# Side-chain changes in a nanobody modelled against acyl carrier protein

The nanobody covered a largely helical surface of acyl carrier protein (ACP) from Mycoplasmatota, where exposed hydrophobic side chains lay among acidic ones. All structures and outcomes described here were computed, and none was checked by experiment.

Target sequence: MKIQDTIIKKLENLSKKKVDINSKLEDLNIDSLDLADLIIDAEKEFNISIPDEELNKIKSVKEIVILIEKLKS

Starting nanobody: QVQLVESGGGLVQAGGSLRLSCAASGFTTDDYIIRWYRQAPGKEREWVAAINLRRPNTYYADSVKGRFTISRDNAKNTVYLQMNSLKPEDTAVYYCNVLALVGKYGFKSYWGQGTQVTVSA

Residues are numbered sequentially along each chain, without an antibody numbering scheme. In the starting model, binder Ile33, Ala50 and Tyr59 gathered around target Ile40, while binder Asn52, Asn57 and Tyr59 hydrogen-bonded to target Asp37. Binder Arg35 and Arg55 formed salt bridges with target Glu43 and Asp34, respectively. From CDR3, the third binding loop, Phe107 rested against target Leu35, Ile39 and Leu55. Each step was made on, and compared with, the best design so far.

## Step 1: R54T, L99A and K104L

Combining R54T in CDR2 with L99A and K104L in CDR3 was predicted to impair binding. Binder Arg54 had lain against target Leu33 and binder Leu99 against target Leu55, while Lys104 only grazed target Ser32. The variant could not be placed reliably. Shortening the first two side chains may have removed useful packing.

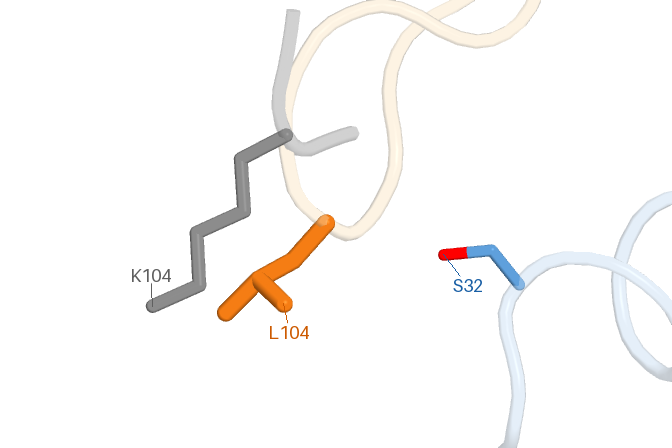
K104L is shown near target Ser32, with the old side chain in gray, the new one in orange and the target in blue. Only one of the repeated predictions is pictured each time, with dashes for its possible hydrogen bonds; the discussion ignores those that don't recur across predictions.

## Step 2: R54K and R55V

With R54K and R55V in CDR2, the design ranked worse than the start. The arginines had contacted target Leu33 and Asp34, respectively, and no dependable arrangement emerged without them. Valine cannot form a salt bridge, so losing the pairing with Asp34 was a plausible cost.

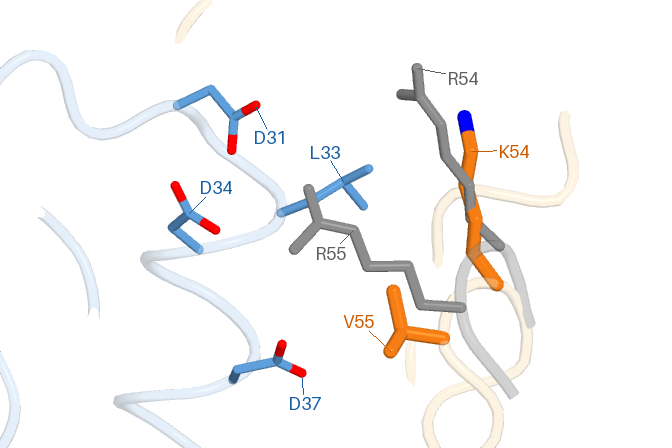
R55V and R54K are shown with target Asp31, Leu33, Asp34 and Asp37.

## Step 3: I33R, R55Y and L99F

The predicted effect of I33R, R55Y and L99F, one in each binding loop, was negative. The new contacts were uncertain, but the old ones suggested reasons. Arginine put a charge where binder Ile33 had met nonpolar target Ala36 and Ile40, tyrosine removed the charge facing target Asp34, and phenylalanine added bulk beside target Leu55.

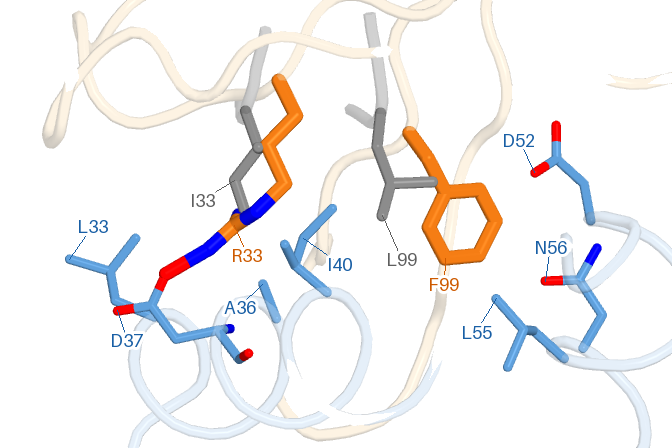
I33R and L99F appear with target residues including Ala36, Ile40 and Leu55.

## Step 4: N52H and Y59R

The CDR2 changes N52H and Y59R were expected to give a weaker binder. Both original residues had hydrogen-bonded to target Asp37, and the tyrosine also covered target Ile40. Although arginine can pair with aspartate, the model found no convincing fit, perhaps because charge could not substitute for the shape of the ring.

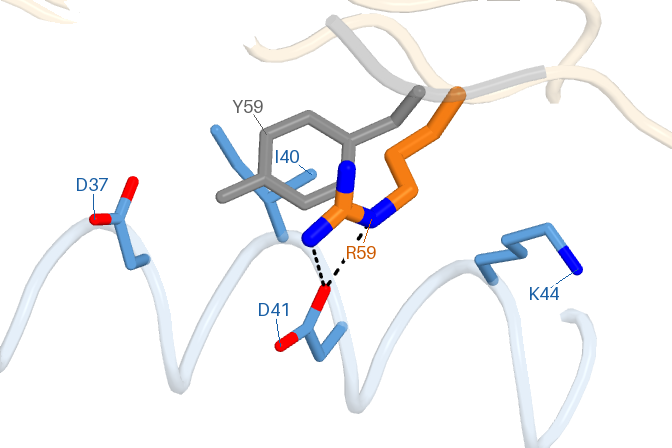
Y59R is drawn beside target Asp37, Ile40, Asp41 and Lys44.

## Step 5: I33A and R55K

Predicted affinity decreased with I33A and R55K, leaving the start as the best design so far. The variant's position on ACP was unresolved. Alanine offers less surface than isoleucine to target Ala36 and Ile40, and lysine has fewer hydrogen-bond donors than arginine for target Asp34. Either difference could have mattered.

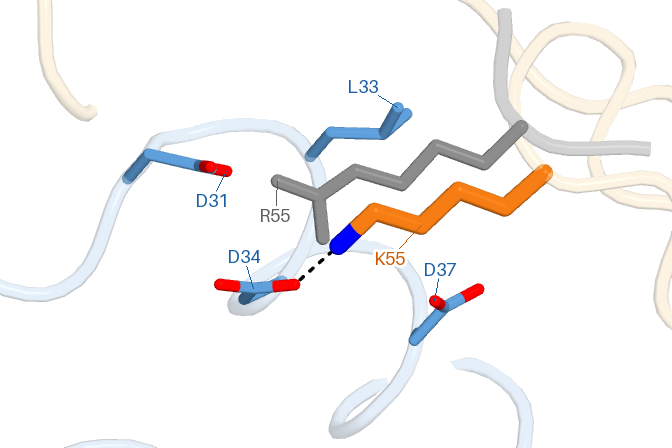
R55K is shown near target Asp31, Leu33, Asp34 and Asp37.

## Step 6: N57R, V102Y and G106V

N57R in CDR2, together with V102Y and G106V in CDR3, was predicted to improve binding, and all three were carried forward. Binder Arg57 lost the asparagine's hydrogen bond to target Asp37 and found no lasting partner. Position 102 still made no stable contact, and position 106 still only brushed target Asn56. Elsewhere, binder Leu99 gained packing against target Ile39. The contacts of the changed residues did not explain the improvement, which may have arisen indirectly through loop shape.

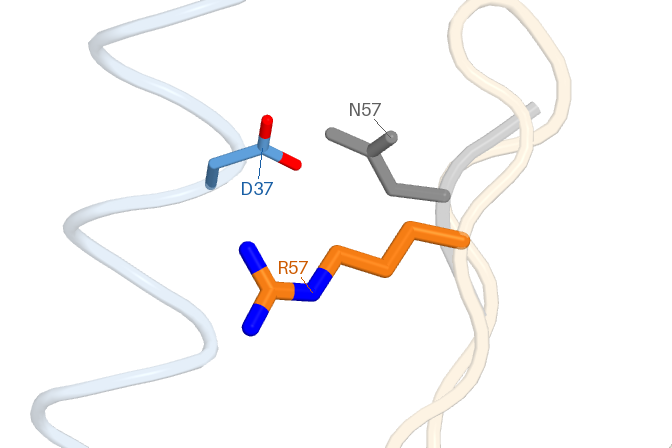
N57R is shown with target Asp37.

## Step 7: K104E and Y105F

The CDR3 pair K104E and Y105F ranked worse than the step 6 design. In that design, binder Lys104 hydrogen-bonded to target Asn29, and binder Tyr105 to the backbone of target Leu25. Both bonds disappeared. Phe105 stayed against target Leu35 but exchanged Leu25 for Ser32. Binder Arg35, Tyr37 and Leu99 also lost their packing against target Glu43, Ser49 and Ile39, respectively. The missing hydroxyl and a new negative charge near an acidic surface were both possible causes.

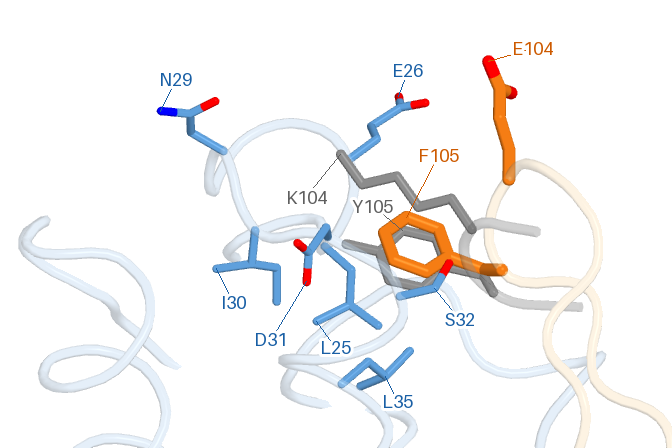
Y105F and K104E appear with target residues including Leu25, Asn29, Ser32 and Leu35.

## Step 8: K104Q and F107S

K104Q with F107S had a negative predicted effect. Binder Lys104 had bonded to target Asn29, while Phe107 had nestled among target Leu35, Ile39, Leu55 and Asn56. No trustworthy complex was obtained. A small, polar serine probably left this mostly hydrophobic patch unfilled, although its effect was not separated from that of the glutamine.

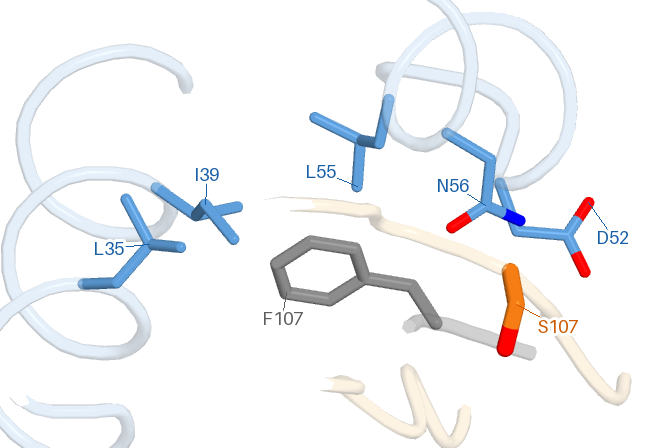
F107S is laid onto the earlier design's pose, beside target Leu35, Ile39, Leu55 and Asn56.

## Step 9: R55K, L101S and V106G

The variant carrying R55K, L101S and the reversion V106G was expected to be a weaker binder. Binder Arg55 had bridged target Asp34 and Asp37 while leaning on Leu33, whereas lysine kept only the Asp34 salt bridge. Binder Ser101 hydrogen-bonded to target Ser32, replacing leucine's packing against Ser32 and Ala36. Position 106 remained marginal.

New contacts elsewhere included a salt bridge from binder Arg54 to target Asp31, but packing against target Glu43, Ser49 and Ile39 was lost. Arginine's broad charged group appeared better suited than lysine to spanning neighbouring aspartates.

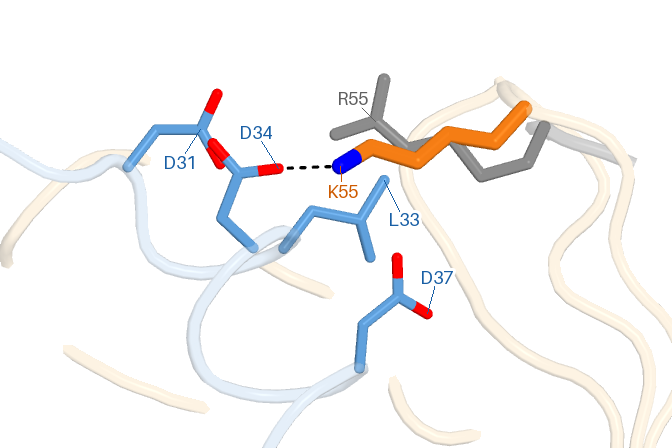
R55K is drawn among target Asp31, Leu33, Asp34 and Asp37.

## Step 10: T29S, N52D and K104E

Together, T29S, N52D and K104E were predicted to impair binding. Binder position 29, in CDR1, had no persistent contact in either form. Binder Asp52 touched target Leu33 but put a negative charge close to target Asp37, where asparagine had made a hydrogen bond. Binder Glu104 gave up the bond to target Asn29, and packing against target Glu43, Ser49 and Ile39 again fell away. Charge repulsion plausibly outweighed the added contacts around target Asp31 and Leu33.

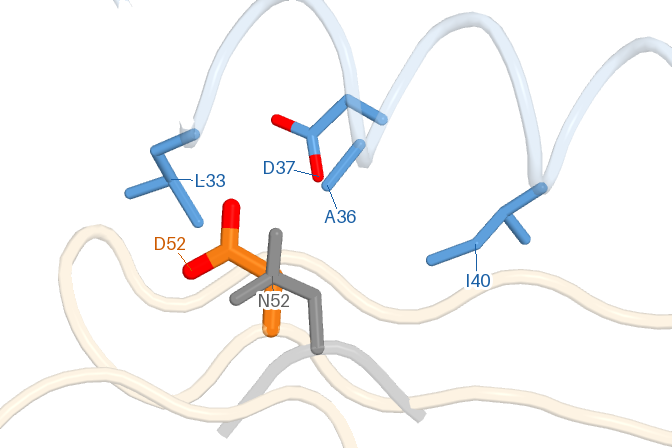
N52D is shown with target Leu33, Ala36, Asp37 and Ile40.

## Step 11: R35H, R54Y and F107Y

Predicted affinity was essentially unchanged by R35H, R54Y and F107Y, and the changes were not kept. Binder His35 replaced the salt bridge to target Glu43 with a hydrogen bond, and Tyr54 lay against target Leu33 as arginine had. Binder Tyr107 retained target Leu35 and Leu55 and bonded to the backbone of Ser32, but no longer reached Ile39. The nanobody framework gained contacts while the loops lost others, so gains and losses may have cancelled.

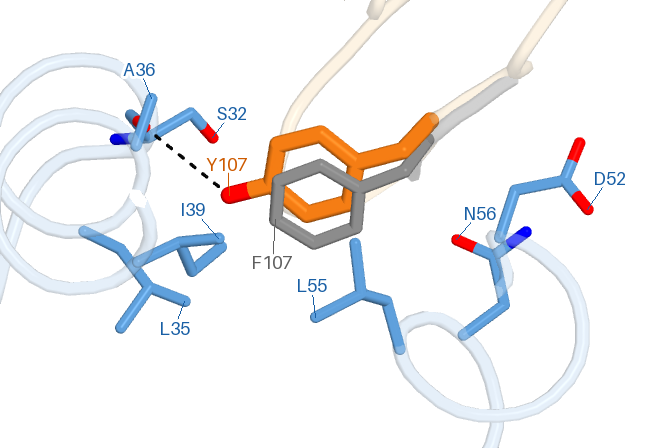
F107Y appears with target residues including Ser32, Leu35, Ile39 and Leu55.

## Step 12: I33V and S109K

I33V in CDR1 and S109K in CDR3 produced a design that ranked worse. Valine shortened the side chain facing target Ala36 and Ile40. Lysine replaced a compact serine that had sat against target Asp52, held by a backbone hydrogen bond. Thinner packing or crowding could have been responsible, but the modelled complex was too uncertain to tell.

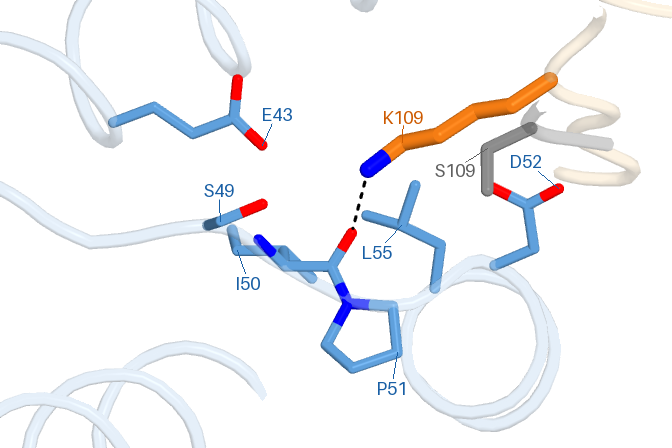
S109K is shown near target residues including Glu43, Ile50 and Asp52.

## Step 13: K104T and F107Y

For K104T and F107Y, the predicted effect was negative. Binder Thr104 lost the bond to target Asn29. Tyr107 again bonded to the backbone of target Ser32, this time packing against Ser32, Ala36 and Leu55 and leaving both Leu35 and Ile39. Binder Leu99 also lost target Ile39. Since tyrosine had been tolerated in step 11, the accompanying changes probably influenced the result.

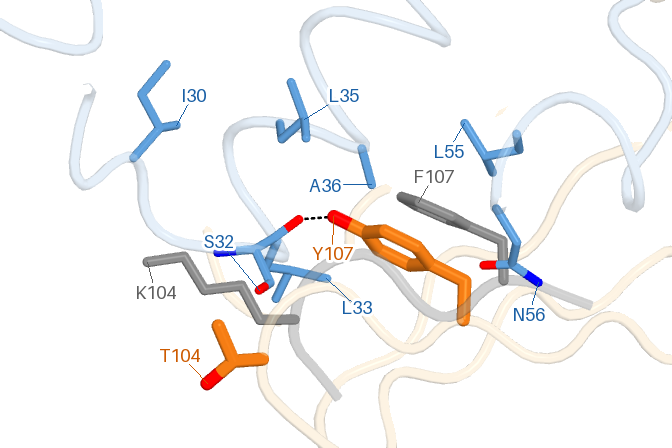
F107Y and K104T are drawn with target residues including Ser32, Leu35, Ala36 and Leu55.

## Step 14: R35K and N52I

With R35K in CDR1 and N52I in CDR2, predicted affinity increased greatly, and this variant became the best design so far. Binder Lys35 preserved both the packing and the salt bridge with target Glu43. Binder Ile52 traded the hydrogen bond to target Asp37 for packing across Ala36, Asp37 and Ile40. In the framework, Tyr37 now lay against target Ile48 and bonded to its backbone, and Arg45 gained a backbone hydrogen bond with target Asn47.

Isoleucine likely extended the hydrophobic cluster around target Ile40, while binder Arg55 and Tyr59 still supplied polar partners for target Asp37. Neither change was tested alone, so the gain belonged to the pair.

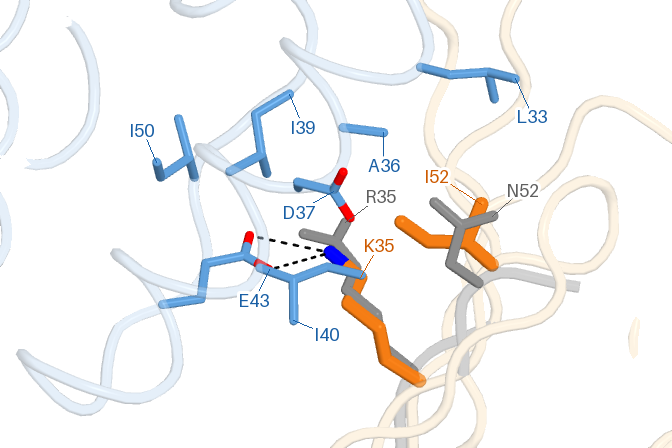
N52I and R35K appear with target residues including Ala36, Asp37, Ile40 and Glu43.

## Step 15: Y105F, V106S and S109R

The CDR3 changes Y105F, V106S and S109R ranked far worse than the step 14 design. Binder Phe105 touched target Leu25 as well as Leu35, and Ser106 remained at the fringe of target Asn56. Binder Arg109 kept serine's contacts with target Asp52, adding a salt bridge to Glu43 and a bond to the backbone of Ile50. Binder Arg57 also paired with target Asp37.

Against these gains, binder Lys35 and Tyr37 lost packing with target Glu43 and Ile48, and Arg55 lost a bond to the backbone of target Leu33. Arg109 may have competed with Lys35 for Glu43, but the contacts did not account for so large a decline.

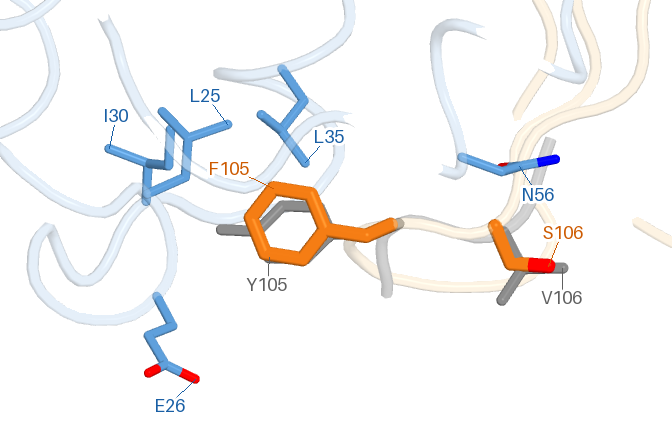
Y105F and V106S are shown with target residues including Leu25, Leu35 and Asn56.

## Step 16: A50Y, F107K and K108R

A50Y in CDR2, with F107K and K108R in CDR3, was predicted to impair binding severely, and none was retained. The variant had no well-defined placement. Tyrosine may have been too large where binder Ala50 met target Ile40, and Lys107 would have brought a charge to target Leu35, Ile39 and Leu55. Binder Lys108 had only skimmed target Asp52, making its replacement a less likely cause.

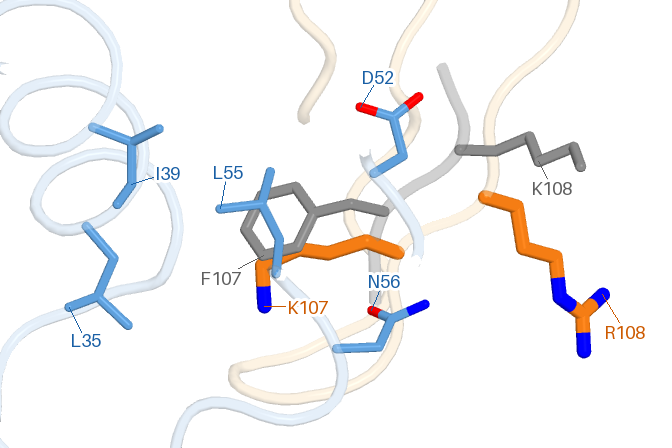
F107K and K108R are drawn with target Leu35, Ile39, Asp52, Leu55 and Asn56.

## The resulting design

The best design overall came from step 14 and carried R35K, N52I, N57R, V102Y and G106V. It ranked far better than the start, although its interface was predicted with only moderate confidence.

Final sequence: QVQLVESGGGLVQAGGSLRLSCAASGFTTDDYIIKWYRQAPGKEREWVAAIILRRPRTYYADSVKGRFTISRDNAKNTVYLQMNSLKPEDTAVYYCNVLALYGKYVFKSYWGQGTQVTVSA

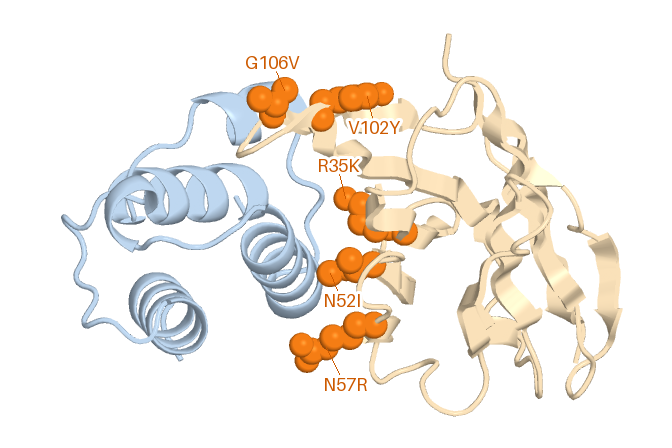
The whole final complex is shown with the target in pale blue, the binder in pale orange and the side chains that differ from the start as orange spheres.

## What the predictions favored on this surface

Because changes always came in groups, preferences at single positions remained inferences. The predictions favored hydrophobic cover for two target patches. Binder Ile33, Ile52, a small Ala50 and the ring of Tyr59 covered the patch at target Ala36 and Ile40. Binder Leu99 and an aromatic residue at 107, preferably phenylalanine, covered target Leu35, Ile39 and Leu55.

Around these patches, the favored design placed binder Lys35 against target Glu43 and binder Arg55 across target Asp34 and Asp37. It kept Tyr105 beside target Leu35 and a small Ser109 beside target Asp52, with the framework resting along target Asn47 to Ser49.

The predictions disfavored designs with acidic residues at binder positions 52 or 104, smaller or charged residues at 33, serine or lysine at 107, long basic residues at 109, or any tested replacement of Arg55. Although this surface was acidic, extra salt bridges did not ensure better predicted binding, and the best-ranked design combined well-placed positive charges with close hydrophobic packing.